The surface this binder covers is a patch of loops and strands on an MmcQ/YjbR family DNA-binding protein from Lactobacillaceae, where aromatic and other hydrophobic side chains lie among lysines and arginines. Every structure and outcome here comes from computation, with nothing measured at the bench.

The target sequence: MKREKLFKFIEQKYGVLPETLWEKHPSYCVFRHNRNRKWFGIVMNVKRSSLGISQTGSEDVLDIKLDPETVEIIQNLDGFMPAYHMNKTNWISIRIGKVDDDQIFKLVDKSYKLTK

The starting minibinder, 67 residues long: MKPLTDKQKKILRDYIKENVGDNPSLKDADDVLFKVAADADDYDDETNYFLLSLVYADVADVIRRMQ

At the outset, the binder's helix 2 lies against target residues including Trp22, Trp39 and Met86. Helix 3 meets the target's Arg32 and Asn36 through Lys38, and the following loop and helix 4 reach its Leu21. Each mutant is made from, and compared with, the working design, meaning the best one so far.

What does Lys27Asp + Leu52Tyr + Val55Ile do? Lys27, in helix 2, has no lasting target contact. Leu52, in helix 3, rests against the target's Arg37 and Lys38 and makes a backbone hydrogen bond with Arg32. Val55, in the loop, touches target Leu21.

Result: Predicted affinity rises, and this mutant becomes the working design. Tyr52 keeps the leucine's contacts and adds a backbone hydrogen bond with target Trp39, while binder Leu54 gains one with target Arg32. Ile55 still touches target Leu21, and Asp27 stays free. The broad ring may suit the long arginine and lysine side chains, though the three replacements share the credit.

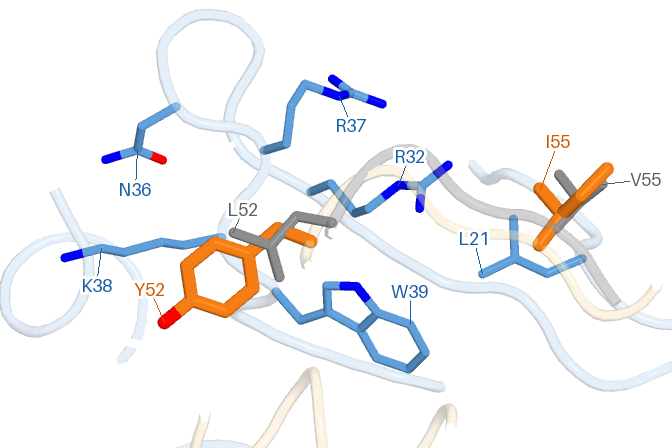
Leu52Tyr + Val55Ile, with old side chains gray, new ones orange, and target residues including Leu21, Arg32, Arg37 and Trp39 blue. Each close-up shows one of several predicted models, with close polar atoms joined by dashes; some don't hold up in repeat predictions, and the text doesn't count them.

How do the larger side chains of Asp30Trp + Leu33Phe + Tyr52Trp fare? In helix 2, Asp30 hydrogen-bonds to target Trp22 and pairs with target Lys24, while Leu33 leans on the same tryptophan. Tyr52 lies against the target's Arg37 and Lys38.

Result: Predicted affinity falls sharply. No reliable bound arrangement emerges, so crowding and the lost charge pair are only plausible explanations.

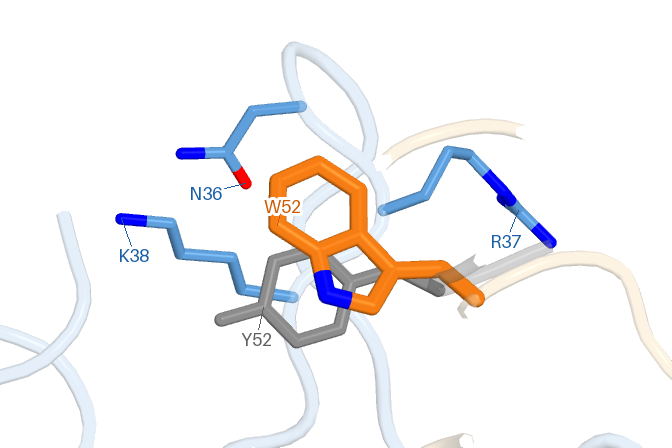
Tyr52Trp beside target Asn36, Arg37 and Lys38.

What happens in helix 3 with Tyr49Met + Tyr52Leu? Tyr49 covers the target's Asn36 and Arg37, and Tyr52 its Arg37 and Lys38.

Result: The pair is expected to hurt. Both new residues keep those neighbours, but the backbone bond from position 52 to target Trp39 disappears, as does the one from binder Leu54 to target Arg32. Both bonds arrived with Tyr52, suggesting that it seats this stretch better than leucine does.

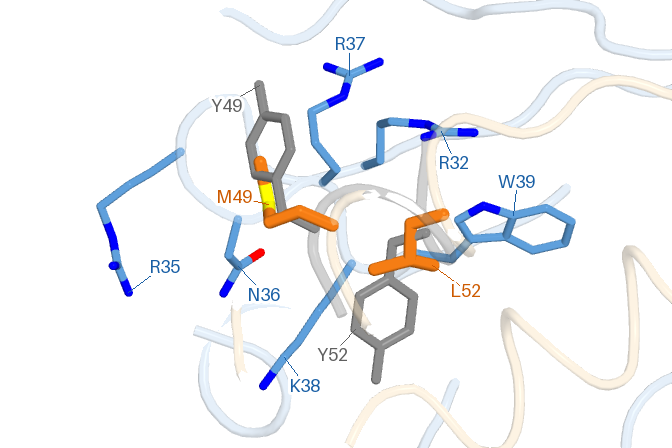
Tyr49Met + Tyr52Leu near target Arg32 and Arg35 through Trp39.

Where does Glu18Lys + Ala38Asn + Asp42Asn lead? Ala38, in helix 2, touches target Asn87. Neither Glu18 in helix 1 nor Asp42 in helix 2 holds a steady contact.

Result: Predicted affinity rises, and all three replacements are carried forward. Asn38 nestles against the target's Met86 and Asn87, hydrogen-bonding to the Asn87 backbone and to Trp91. Binder Asp30 trades its hydrogen bond with target Trp22 for packing. An amide can donate and accept hydrogen bonds where a methyl cannot, which may explain the gain, but shedding two negative charges could also suit this basic surface.

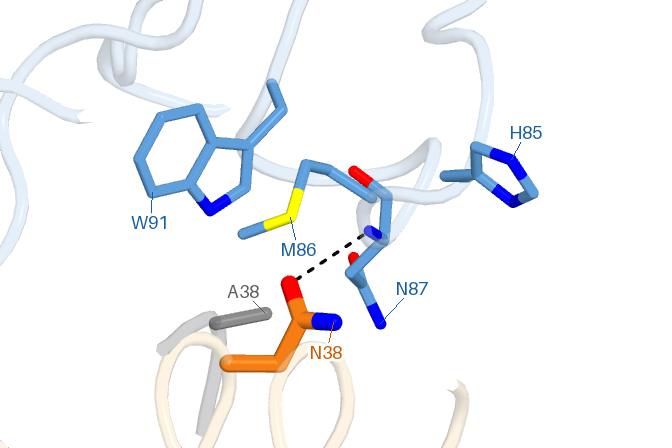
Ala38Asn among target His85, Met86, Asn87 and Trp91.

What should we expect of Tyr52Asp + Tyr56Phe? Tyr52 lies along target Arg37 and Lys38. Tyr56, in helix 4, touches target Trp22 and shares a backbone-to-backbone hydrogen bond with target Leu21.

Result: Predicted affinity falls steeply. Asp52 loses the target's Lys38 and Trp39, and Phe56 keeps the backbone bond but leaves target Trp22. Aspartate might seem a natural partner for basic residues, yet its charge may be a poor substitute for the ring's surface.

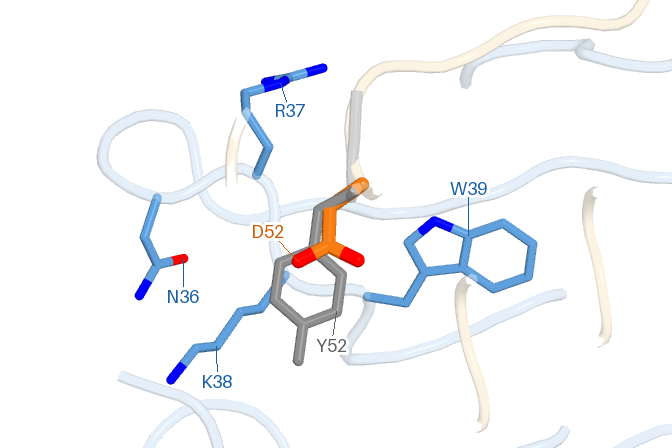
Tyr52Asp facing target Asn36 through Trp39.

How about Leu33Val + Phe34His + Tyr49Asp? Leu33 touches target Trp22, and Tyr49 target Asn36 and Arg37. Phe34, in helix 2, sits among the target's Trp22, Tyr28, His85 and Met86.

Result: This combination is expected to hurt badly, and the binder cannot be placed with confidence. Each replacement removes nonpolar surface, a likely cost for both helices.

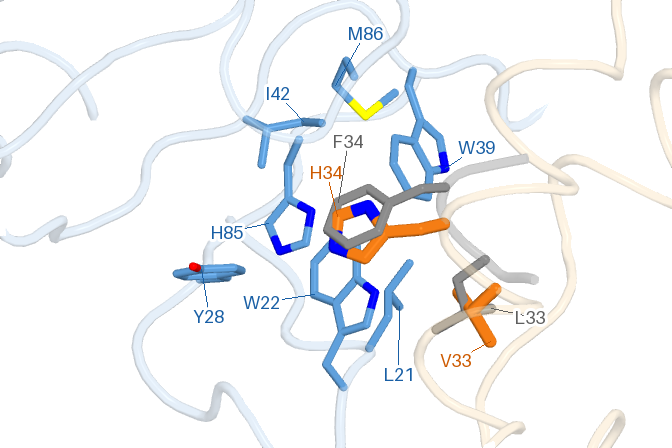
Leu33Val + Phe34His with target Trp22, Tyr28, His85 and Met86 nearby.

Which way does Tyr52Gln + Ser53Ile move things? Both helix 3 residues make backbone hydrogen bonds with target Arg32, and Tyr52 also engages target Arg37, Lys38 and Trp39.

Result: Predicted affinity falls a long way. Gln52 gives up target Lys38 and Trp39. Ile53 touches target Arg37, but binder positions 53 and 54 both lose their bonds to target Arg32. A flexible amide beside a branched side chain may hold this backbone less well.

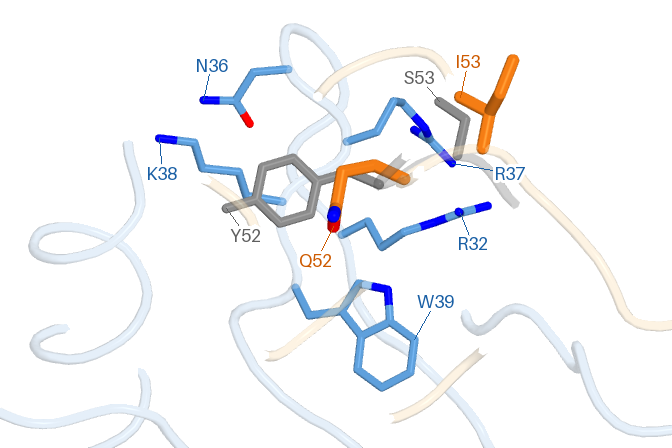
Tyr52Gln + Ser53Ile beside target Arg32, Arg37, Lys38 and Trp39.

What follows from Leu54Trp + Tyr56Ile? Leu54, in the loop, has a backbone bond with target Arg32. Tyr56 has one with target Leu21 and also rests on target Trp22.

Result: There is a large fall in predicted affinity, with no dependable model of the complex. Side chains influence backbone shape, so added bulk at 54 or branching at 56 might disturb those bonds.

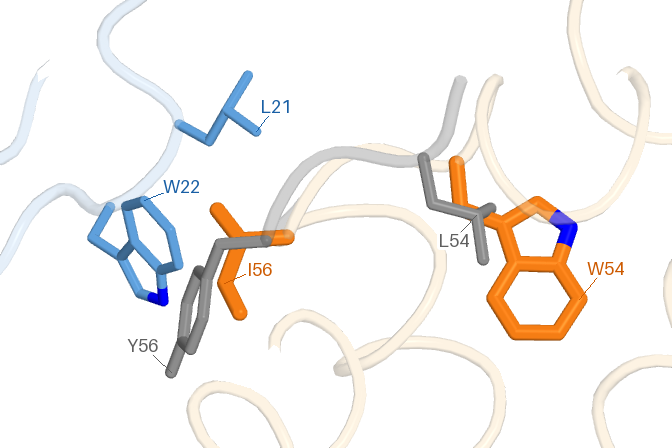
Leu54Trp + Tyr56Ile with target Leu21 and Trp22.

What comes of Phe34His + Asp41Ile + Leu54Glu? Phe34 occupies the target's aromatic cluster, Asp41 in helix 2 forms a salt bridge with target Lys38, and Leu54 bonds to target Arg32.

Result: The mutant is expected to hurt greatly, and its contacts are too uncertain to read. His34 again accompanies a loss, perhaps because it is smaller and more polar than phenylalanine, but removing the salt bridge could matter too.

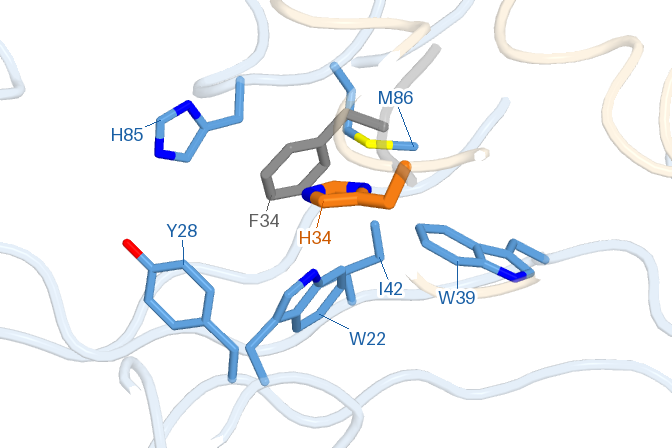
Phe34His amid target Trp22, Tyr28, Trp39, His85 and Met86.

And Asn38Asp + Asp41Ile + Tyr52Thr? Asn38 hydrogen-bonds to target Asn87 and Trp91, Asp41 pairs with target Lys38, and Tyr52 lies against that lysine and target Arg37.

Result: Predicted affinity falls heavily, leaving the binder's position unresolved. The mutant gives up a hydrogen-bond donor, a charge pair and a ring together, and any of them could be responsible.

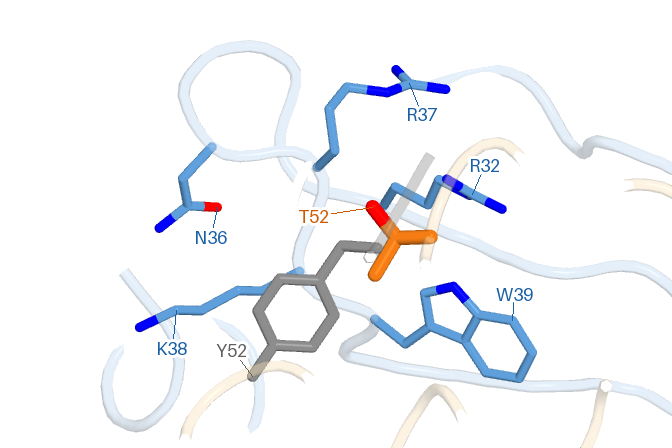
Tyr52Thr near target Arg32 and Asn36 through Trp39.

How does the target receive Leu33Trp + Tyr52Gln + Leu54Gln? Leu33 meets target Trp22, Tyr52 covers target Arg37 and Lys38, and Leu54 bonds to target Arg32.

Result: These replacements are expected to hurt severely. No trustworthy complex is available to explain why, although this is another poor showing for a mutant lacking Tyr52.

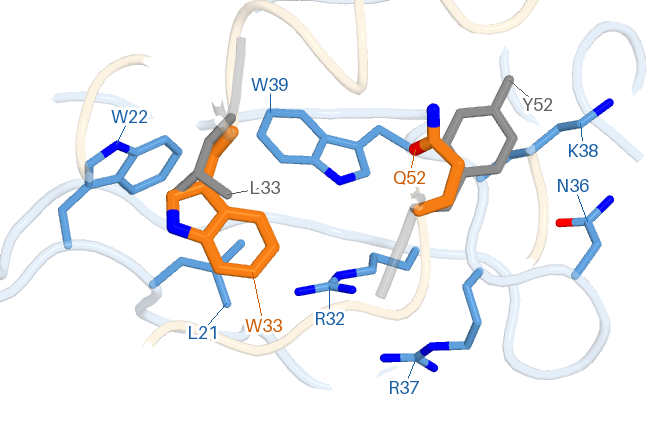
Leu33Trp + Tyr52Gln with target Trp22, Arg32, Arg37 and Lys38.

What is the effect of Ser53Trp + Tyr56Thr? Ser53 has a backbone bond with target Arg32, while Tyr56 engages target Leu21 and Trp22.

Result: Predicted affinity falls far below that of the working design, and the binding mode is uncertain. Tryptophan may be too big for the serine's place, or threonine may serve poorly for the ring.

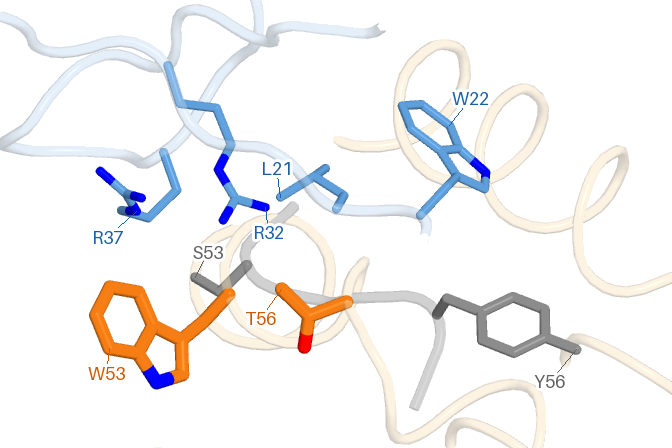
Ser53Trp + Tyr56Thr, overlaid on the earlier design's pose, with target Leu21, Trp22, Arg32 and Arg37.

What does helix 2 make of Phe34Tyr + Asn38Leu? Phe34 touches the target's Trp22, Tyr28, His85 and Met86. Asn38 touches its Met86 and hydrogen-bonds to its Asn87 and Trp91.

Result: The pair is expected to hurt a great deal. Tyr34 gains a hydrogen bond to target His85 but loses target Tyr28 and Met86. Leu38 keeps the asparagine's packing without its hydrogen bonds. The new bond apparently cannot offset a poorer ring fit, the missing amide, or both.

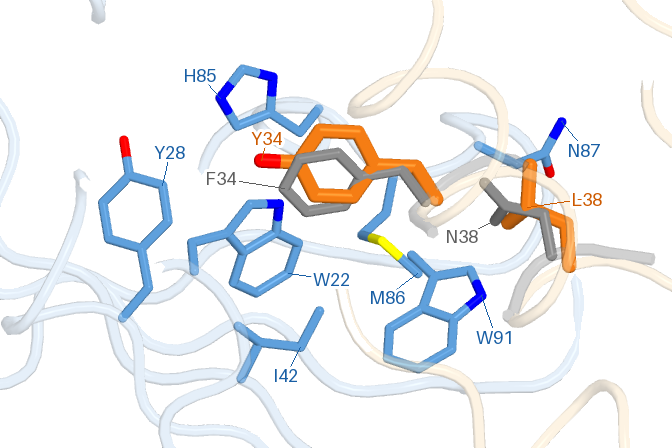
Phe34Tyr + Asn38Leu among target Trp22, Tyr28, His85, Met86 and Asn87.

Where do we land with Phe34Met + Asn38Ala + Ser53Gln? Phe34 sits in the aromatic cluster, Asn38 bonds to target Asn87 and Trp91, and Ser53 to target Arg32.

Result: Predicted affinity falls markedly, and no convincing placement is found. Methionine is hydrophobic but lacks a flat face, and alanine has no amide, so either could weaken the modelled grip of helix 2. The part played by Gln53 is unknown.

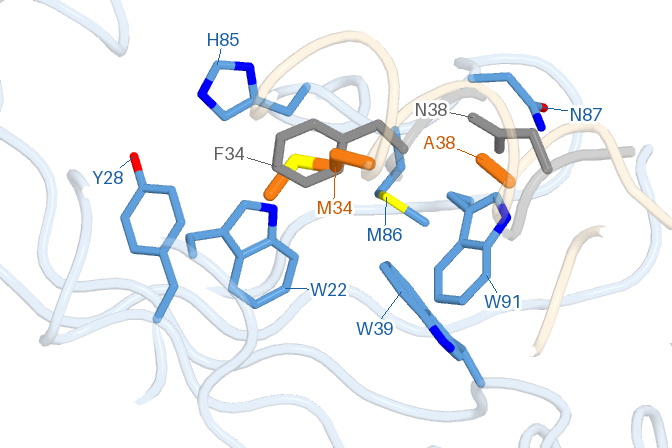
Phe34Met + Asn38Ala near target Trp22, Tyr28, Met86, Asn87 and Trp91.

What about Arg13Met + Val32Ile? Neither Arg13 in helix 1 nor Val32 in helix 2 keeps steady contact with the target.

Result: Predicted affinity rises substantially, and both replacements join the working design. Neither new residue engages the target. Elsewhere, binder Asp27 gains a salt bridge with target Lys24, and binder Asp30 settles against target Glu23 and hydrogen-bonds to its backbone. Binder Asn38 loses its bond to target Trp91, so that bond appears dispensable. Altered packing within the binder may reposition helix 2, but the contacts do not establish a cause.

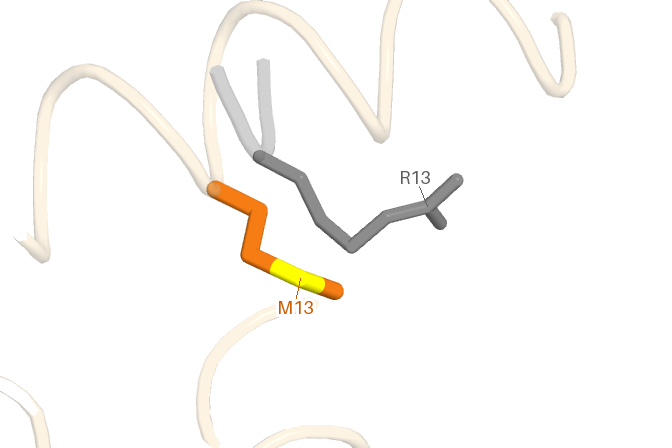
Arg13Met, with no target residue near enough to be drawn.

How does Asp41Asn + Leu54Met + Tyr56Arg compare? Asp41 now bridges the target's Lys38 and Lys65. Leu54 bonds to target Arg32, and Tyr56 bonds to target Leu21 while resting on target Glu23.

Result: Predicted affinity falls sharply. Met54 and Arg56 preserve the backbone bonds, and Arg56 adds a salt bridge with target Glu23. However, Asn41 loses both lysines, and binder Asp30 loses target Glu23 and His25. The new charge pair probably cannot repay those losses.

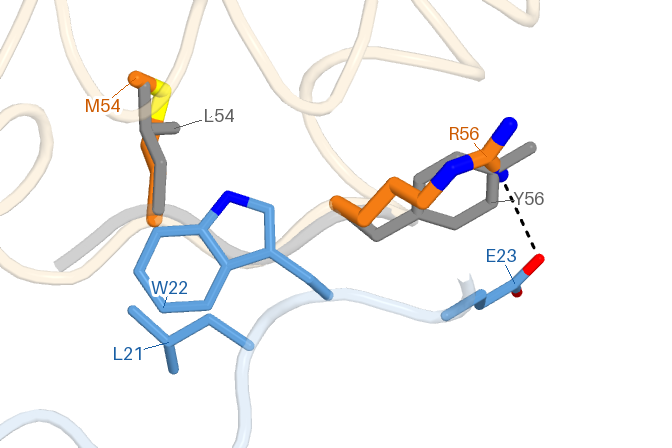
Leu54Met + Tyr56Arg with target Leu21, Trp22 and Glu23.

What do the smaller side chains of Tyr52Asn + Leu54Ala + Tyr56His bring? Tyr52 lies against target Arg37, Lys38 and Trp39, Leu54 bonds to target Arg32, and Tyr56 meets target Leu21 and Glu23.

Result: They are expected to hurt considerably, although the backbone bonds survive at all three positions. Binder positions 52 and 34 stop packing against target Trp39, and His56 shifts from target Glu23 to Trp22. Hydrogen bonds seem insufficient without the packing around them.

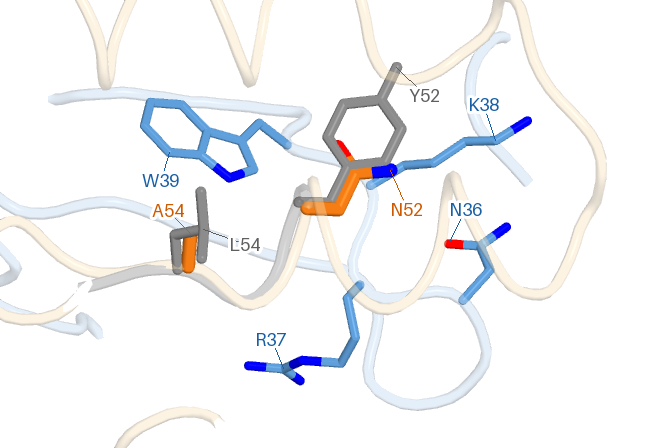
Tyr52Asn + Leu54Ala beside target Asn36 through Trp39.

The best design overall carries Arg13Met + Glu18Lys + Lys27Asp + Val32Ile + Ala38Asn + Asp42Asn + Leu52Tyr + Val55Ile. Its predicted affinity is far above that of the start, and its interface is modelled with confidence.

Its sequence: MKPLTDKQKKILMDYIKKNVGDNPSLDDADDILFKVANDADNYDDETNYFLYSLIYADVADVIRRMQ

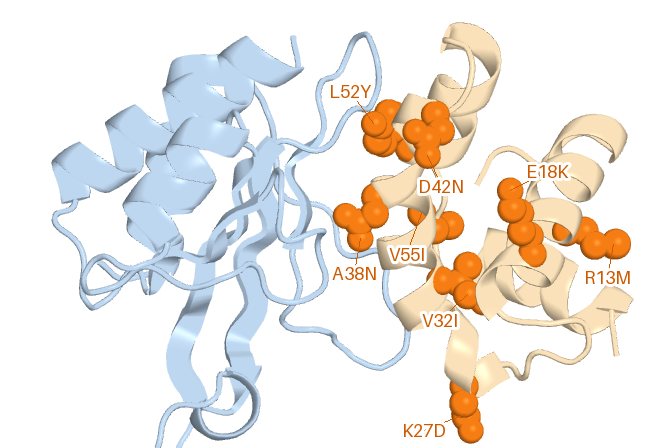
The whole final complex, with the target pale blue, the binder pale orange, and side chains that differ from the start as orange spheres.

What, then, does this target want? Replacements always come in groups here, so preferences at single positions are inferences. On the binder's helix 2, the predictions favor phenylalanine at 34, among the target's Trp22, Tyr28, Trp39, Met44, His85 and Met86, with leucine beside it at 33. They favor an amide at 38 for the target's His85 to Asn87 loop, and aspartates at 27, 30 and 41 for its Lys24, the backbone around Glu23, and Lys38 and Lys65 respectively.

Further along the binder, they favor tyrosines at 49 and 52 against the target's Asn36 to Trp39 loop, a small serine at 53, and tyrosine at 56, with the backbone bonds to target Arg32 and Leu21 intact. Binder Met13 and Ile32 are worth keeping together despite lying outside the interface. The predictions disfavor mutants that replace Phe34 or Tyr52, even with other aromatics, that remove the charge at 41, or that put much bulkier residues at 30, 33, 53 or 54.